Interviewer: What surface does the binder cover on our target, the epsilon subunit of DNA polymerase III?

Designer: A patch of helices, loops and a strand, mixing charged and hydrophobic side chains. All structures and binding effects here come from prediction, not laboratory measurement.

Interviewer: The target sequence is: MKEYVVVDLETTGLDPYKGCEIIEIGITEIKNEQIVKNYSRLIKPKGIISSFITELTHISNEMVENEEPLELVLPRFRKYIGDRTIIAHNAKFDLKFLNYYLRMLDLEPINNYICTVELLKKCKSYKGKNKKLETACAYYNIENINAHRADSDTLATAKLFLKIKDEY

The starting binder is: NEKLEQMKRFYRDLQDLSADELEVLLDKAARKIKYKTKEYVDAIEAGKSKETQQRILDSVIDKKVMYALIDVQLQIKKAEDAEKELNQ

The predicted pose of the binder on its target:
Amino acid sequence: MKEYVVVDLETTGLDPYKGCEIIEIGITEIKNEQIVKNYSRLIKPKGIISSFITELTHISNEMVENEEPLELVLPRFRKYIGDRTIIAHNAKFDLKFLNYYLRMLDLEPINNYICTVELLKKCKSYKGKNKKLETACAYYNIENINAHRADSDTLATAKLFLKIKDEY
Amino acid sequence: NEKLEQMKRFYRDLQDLSADELEVLLDKAARKIKYKTKEYVDAIEAGKSKETQQRILDSVIDKKVMYALIDVQLQIKKAEDAEKELNQ
Repeated sequence: MKEYVVVDLETTGLDPYKGCEIIEIGITEIKNEQIVKNYSRLIKPKGIISSFITELTHISNEMVENEEPLELVLPRFRKYIGDRTIIAHNAKFDLKFLNYYLRMLDLEPINNYICTVELLKKCKSYKGKNKKLETACAYYNIENINAHRADSDTLATAKLFLKIKDEY
Repeated sequence: NEKLEQMKRFYRDLQDLSADELEVLLDKAARKIKYKTKEYVDAIEAGKSKETQQRILDSVIDKKVMYALIDVQLQIKKAEDAEKELNQ
């Protein structure tokens, strides 16, 4: 209960069933209500990253050409998570990608998760205009360093979770 | 052209997403525009070459186009969801 892993993905598209791939995993660890780790890992896709996807994600073929492929990263990531709860802002998207590729590698799926969008729906004190991460962060005076990396988004999501986890 | 065809494929893929999924993408896209726009302003203030300034500006414009595509699909999805609730 007191240990969590916040995740955020950058992908080559929107649907893993259509061949879209994970190209970055951002991580923020929470232990005993403290953020204790924040980093990201680039992943070499099987396909070529289009210029359109590079503009959307800020991830180019050059950035990933010397990185490990998902088949090497994902087993270590799955072991790293262990039985800890995953947190994501709109967790359905991230879990769709993660569980698709976990299944393709015969690895145990992630079923223990918290979606901060769903928590905001339950949070009676939340009066933001919408449930976008930026809006929620502004409402709770959470500074995002304005980085566009996945590790920056997981840090903001972690701070949001810590603000709202006990509210109803 | 190639860029246009990639945008068409991206837009078709958006149609399979729920309104909640589109909201997350729109939020991510908005933040990427904000950060890239700051990069553009910083390049002007640092006196970077006109070529570098234009390249960064073109990227801002491309991100604004992506934002617009996501936003259009989100509004369509919201309208469809509202119509379904009225028609049960």

Hypothetically, would K34→Y in helix 2, with K63→F and M66→Q in helix 3, make binding worse or better?

Designer: Worse, by prediction. Two lysines become aromatic and a methionine becomes polar. Neither the start nor this candidate has a reliably modelled placement on the target, so contacts cannot explain the decline.

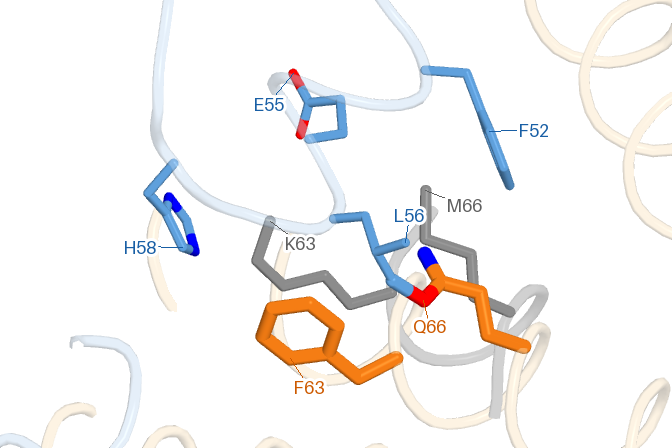
K63→F and M66→Q beside target F52, E55, L56 and H58, with old side chains gray, new ones orange and target residues blue. The close-ups each come from a single predicted structure, whose polar contacts are dashed; the text follows the consensus of the predictions, so the two can differ.

Interviewer: Assess whether D13→S in helix 1, with L26→Q and K32→Y in helix 2, damages binding.

Designer: It does; predicted binding suffers. Two charges and a hydrophobic side chain go at once, and with the placement still uncertain, none can be singled out.

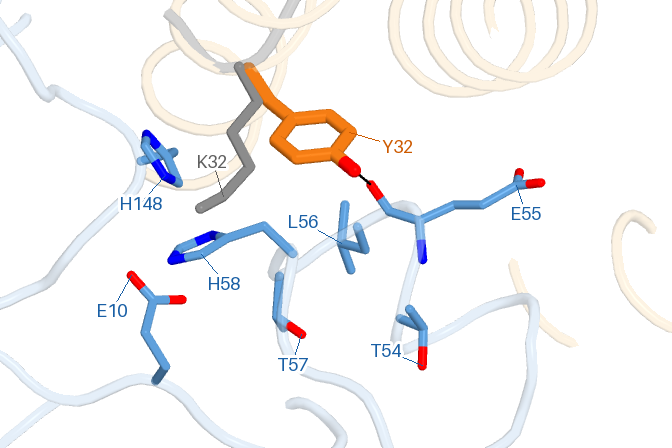
K32→Y with target E10, L56, T57 and H58.

Interviewer: Would L14→G, E23→S and S59→Y, one in each helix, likely compromise the hold?

Designer: Yes, the modelled hold weakens. Two side chains shrink and one grows, but there is no dependable interface to interpret.

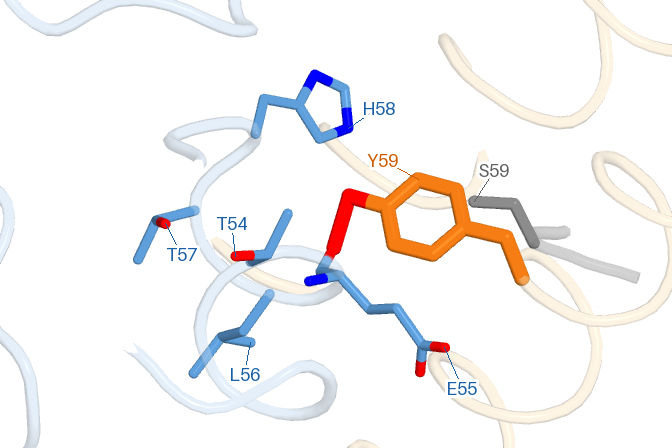
S59→Y with target T54 through H58.

Interviewer: Statement: Y35→F in helix 2 would impair recognition. True?

Designer: Not true; predicted recognition stays about steady. The ring loses only its hydroxyl, and the binder remains unplaced. We keep the start.

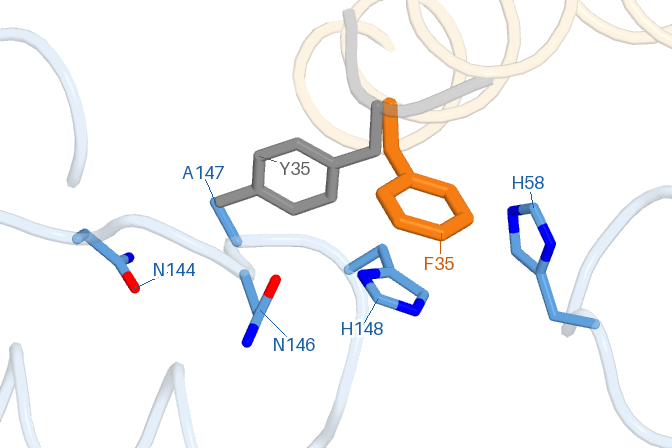
Y35→F with target H58, N146, A147 and H148.

Interviewer: Do D16→E in a loop, and D27→E and R31→Q in helix 2, reduce affinity?

Designer: Yes, they reduce computed affinity. The acids lengthen and a positive charge disappears, again without trustworthy contacts to say which matters.

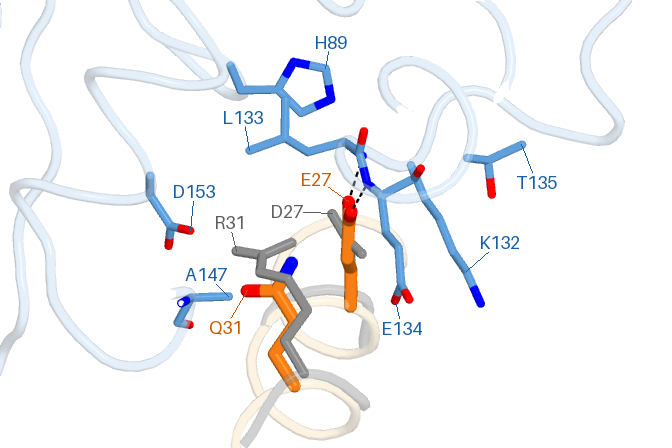
D27→E and R31→Q with target K132, L133, E134 and D153.

Interviewer: Hypothetically, would D20→E, E21→R and K28→E in helix 2 make binding worse or better?

Designer: Worse in the prediction. This candidate reverses two charges, but its position on the target is too uncertain to identify any repulsion.

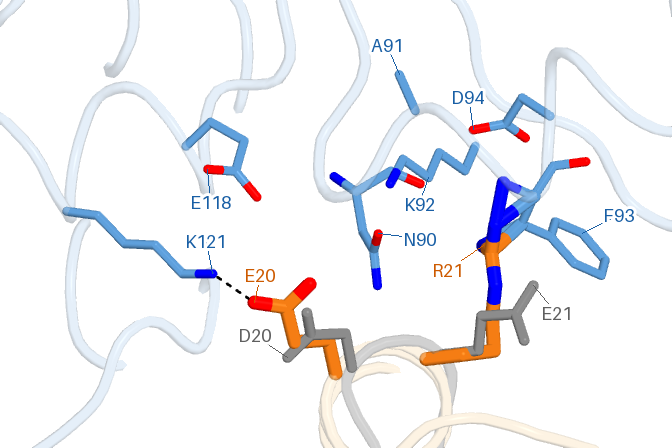
D20→E and E21→R with target N90, K92, F93 and K121.

Interviewer: Assess whether Q6→H in helix 1 damages binding.

Designer: It doesn't; predicted binding is roughly stable. One polar side chain replaces another without settling the binder anywhere. The start remains the best design so far.

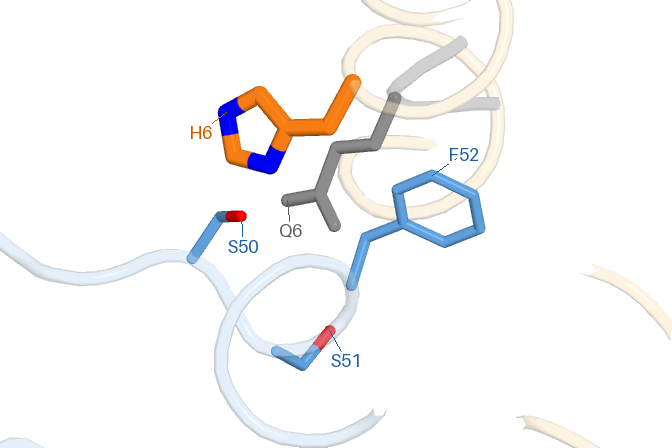
Q6→H with target S50, S51 and F52.

Interviewer: Would M66→A in helix 3 likely compromise the hold?

Designer: Unlikely; the predicted hold tightens, and we keep the replacement. The binder now has a credible placement, with its A66 against target F52 and L56. I infer that a small, helix-friendly side chain lets helix 3 approach this hydrophobic patch, where methionine, or the glutamine tried earlier, may be too long.

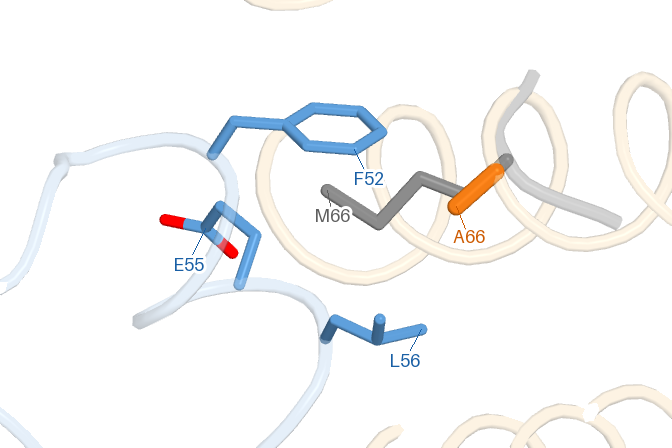
M66→A with target F52, E55 and L56.

Interviewer: Statement: V24→N and Y35→F in helix 2, with L74→Y in helix 3, would impair recognition. True?

Designer: Not true; modelled recognition improves, and all three carry forward. Binder position 24 stays against target N90. The ring at 35 leaves target H148 and just grazes H58, while 74 has no lasting contact either way. Binder E23 gains contacts along target N130 to K132, including a backbone hydrogen bond, and binder R31 loses target L133. That shift may help, but no single replacement earns the credit.

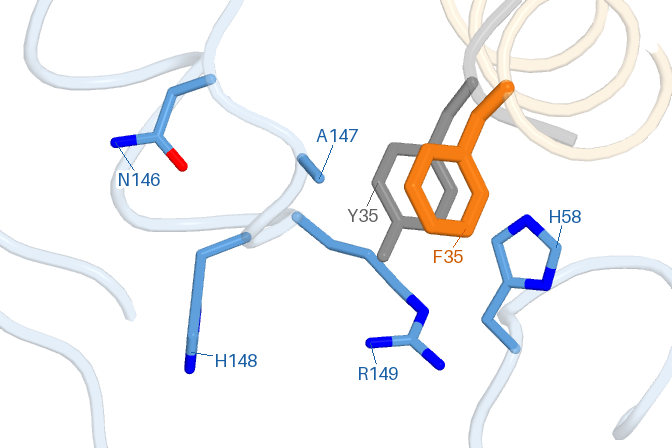
Y35→F with target H58, N146 and H148.

Interviewer: Does K32→R in helix 2 reduce affinity?

Designer: No, it leaves predicted affinity about as is. Either side chain forms a salt bridge with target E10 and touches L56 and H58. Arginine trades contact with target T57 for a hydrogen bond to the L56 backbone. Elsewhere, binder K28 gains a bridge to E10 and binder A66 loses target F52. The retained positive charge may be what counts. Lysine stays.

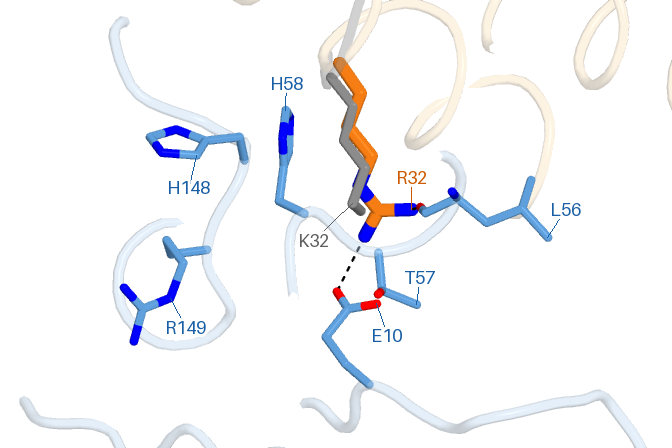
K32→R with target E10, L56, T57 and H58.

Interviewer: Hypothetically, would Q6→L, K32→Y and K63→F, one per helix, make binding worse or better?

Designer: Far worse, by prediction, and the placement becomes unreliable. Beforehand, binder Q6 touches target S50, while binder K32 and K63 form salt bridges with target E10 and E55 respectively. Uncharged aromatic rings cannot supply those bridges, a plausible cause, though the three effects are inseparable.

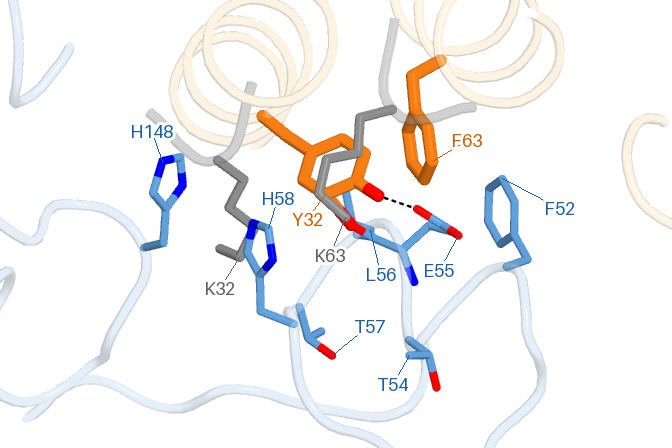
K32→Y and K63→F with target E55, L56, H58 and H148.

Interviewer: Assess whether N24→L in helix 2 damages binding.

Designer: It doesn't; computed binding improves, making this the best design so far. Leucine keeps asparagine's contact with target N90 and also reaches V117, a natural hydrophobic partner. Binder K28 gains a salt bridge with target E10, and binder R31 regains target L133. Those gains apparently outweigh losing binder D20's bridge to target K121 and binder E23's hydrogen bond to the target K131 backbone.

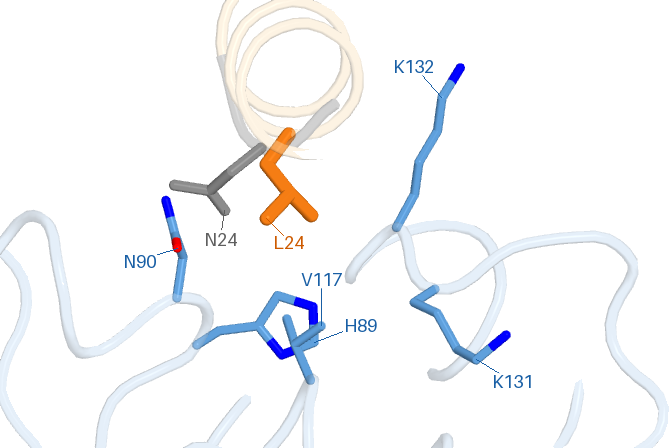
N24→L with target N90, V117 and K132.

Interviewer: Would R12→E and L14→G in helix 1, with K63→R in helix 3, likely compromise the hold?

Designer: Unlikely; the predicted hold tightens, so all three stay. Binder position 12 goes from no stable contact to brushing target K18, whose charge suits glutamate. Glycine at 14 only skims target L14, which the leucine rested against. Arginine at 63 keeps the hydrogen bond to target E55's backbone and meets L56, but gives up the E55 salt bridge and a hydrogen bond to H58.

Meanwhile, binder K3 reaches target F52, and binder Q6 hydrogen-bonds to target S51 and the F52 backbone, though binder D13 loses target L14 and K18. Helix 1 may be seated better, but I cannot credit one replacement.

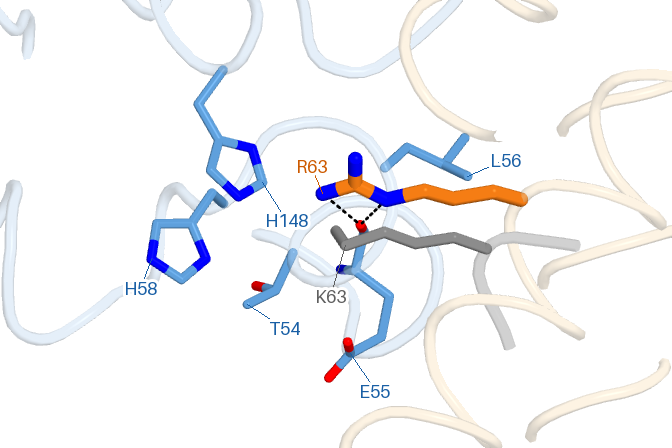
K63→R with target E55, L56 and H58.

Interviewer: Statement: L24→N and K32→R in helix 2, with I70→V in helix 3, would impair recognition. True?

Designer: True, predicted recognition is greatly impaired. Binder position 24 loses target V117, and 70 loses its faint touch on target L14. Arginine at 32 still bridges to target E10, but shifts from L56 toward T57, A147 and H148. Binder D20 gains a bridge to target K121 yet sits near the like-charged E118, and binder K3 and D16 lose target F52 and K18 respectively. The earlier single replacements make L24→N a suspect, without showing that it explains the whole drop.

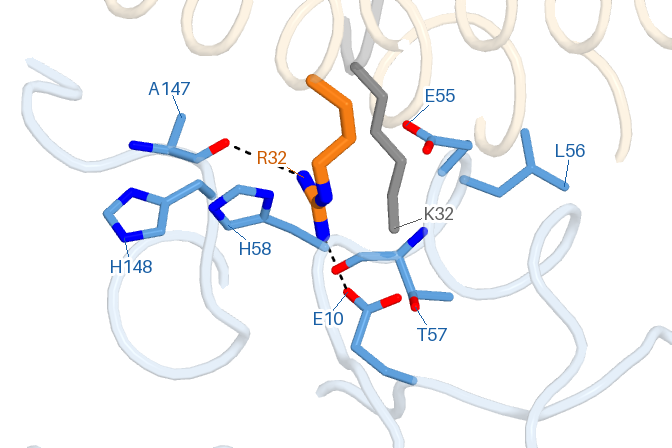
K32→R with target E10, T57, A147 and H148.

Interviewer: Do G14→F, D27→Y and D62→Y, one per helix, reduce affinity?

Designer: Yes, computed affinity falls sharply, and no dependable placement remains. Beforehand, binder G14 skims target L14, binder D27 touches target K132 and hydrogen-bonds to the L133 backbone, and binder D62 lies against target F52 and E55. Three large rings may crowd these sites, and tyrosine lacks the charge that suits a neighbouring lysine.

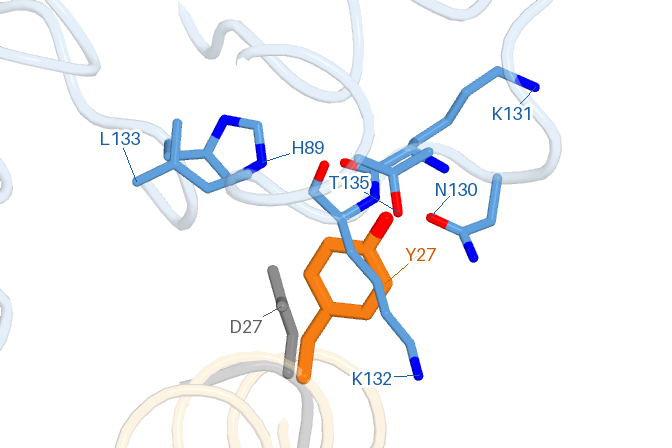
D27→Y overlaid on the earlier design's pose, with target K131, K132 and L133.

Interviewer: Hypothetically, would G14→Y in helix 1, L17→E in the loop and R31→Y in helix 2 make binding worse or better?

Designer: Far worse in the model, with the placement again uncertain. Binder R31 lies along target L133 and E134 and bridges to D153, a charge pairing tyrosine cannot make. Binder L17 lightly touches target L14, D15 and K96, so glutamate there might be repelled by D15. A ring at 14 could also crowd target L14. Any of these may contribute.

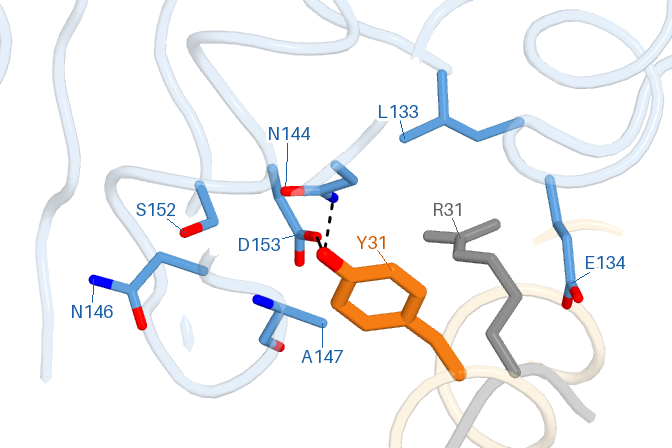
R31→Y with target L133, E134 and D153.

Interviewer: Assess whether K3→L in helix 1 damages binding.

Designer: It does; predicted binding suffers, and lysine stays. Both side chains rest against target F52, so the contacts don't explain the loss. A more hydrophobic residue is not automatically better beside an aromatic ring.

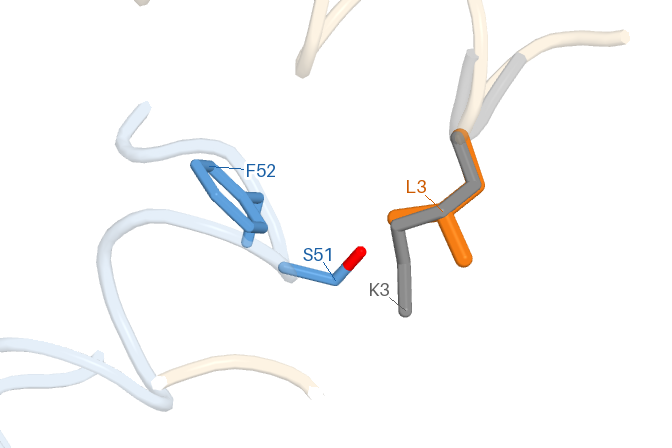
K3→L with target S51 and F52.

Interviewer: Which design comes out best overall?

Designer: The one carrying R12→E, L14→G, V24→L, Y35→F, K63→R, M66→A and L74→Y. It is predicted to bind far better than the start, with a confidently modelled interface.

Its sequence is: NEKLEQMKRFYEDGQDLSADELELLLDKAARKIKFKTKEYVDAIEAGKSKETQQRILDSVIDRKVAYALIDVQYQIKKAEDAEKELNQ

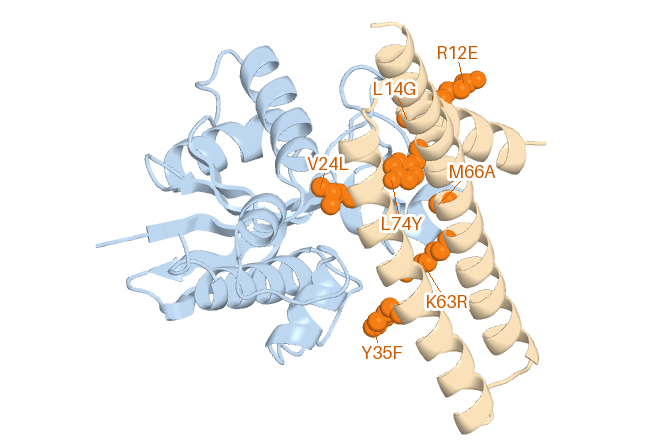
The whole final complex, with the target pale blue, the binder pale orange and side chains that differ from the start as orange spheres.

Interviewer: What does this target want from a binder?

Designer: The predictions favor close coverage of target F52 and L56 by helices 1 and 3. Binder F10, M7, V65 and a small A66 supply hydrophobic contact, while Q6 and R63 add hydrogen bonds. Along helix 2, they favor leucine at 24 against target V117, with binder L25 meeting target F93 and binder F35 meeting target H148. Alanine at 66 and leucine at 24 have the clearest support, each improving predicted binding as a lone replacement.

They also favor complementary charges. Binder K28 pairs with target D8 and E10, K32 with E10, R31 with D153 and K34 with E134. Acidic binder D16 and E21 meet target K18 and K96. These roles rest mainly on the modelled structure.

The predictions argue against asparagine at 24 and leucine at 3. They also discourage aromatic rings at binder positions 14, 27, 31, 32, 62 and 63, although that evidence comes only from combined replacements.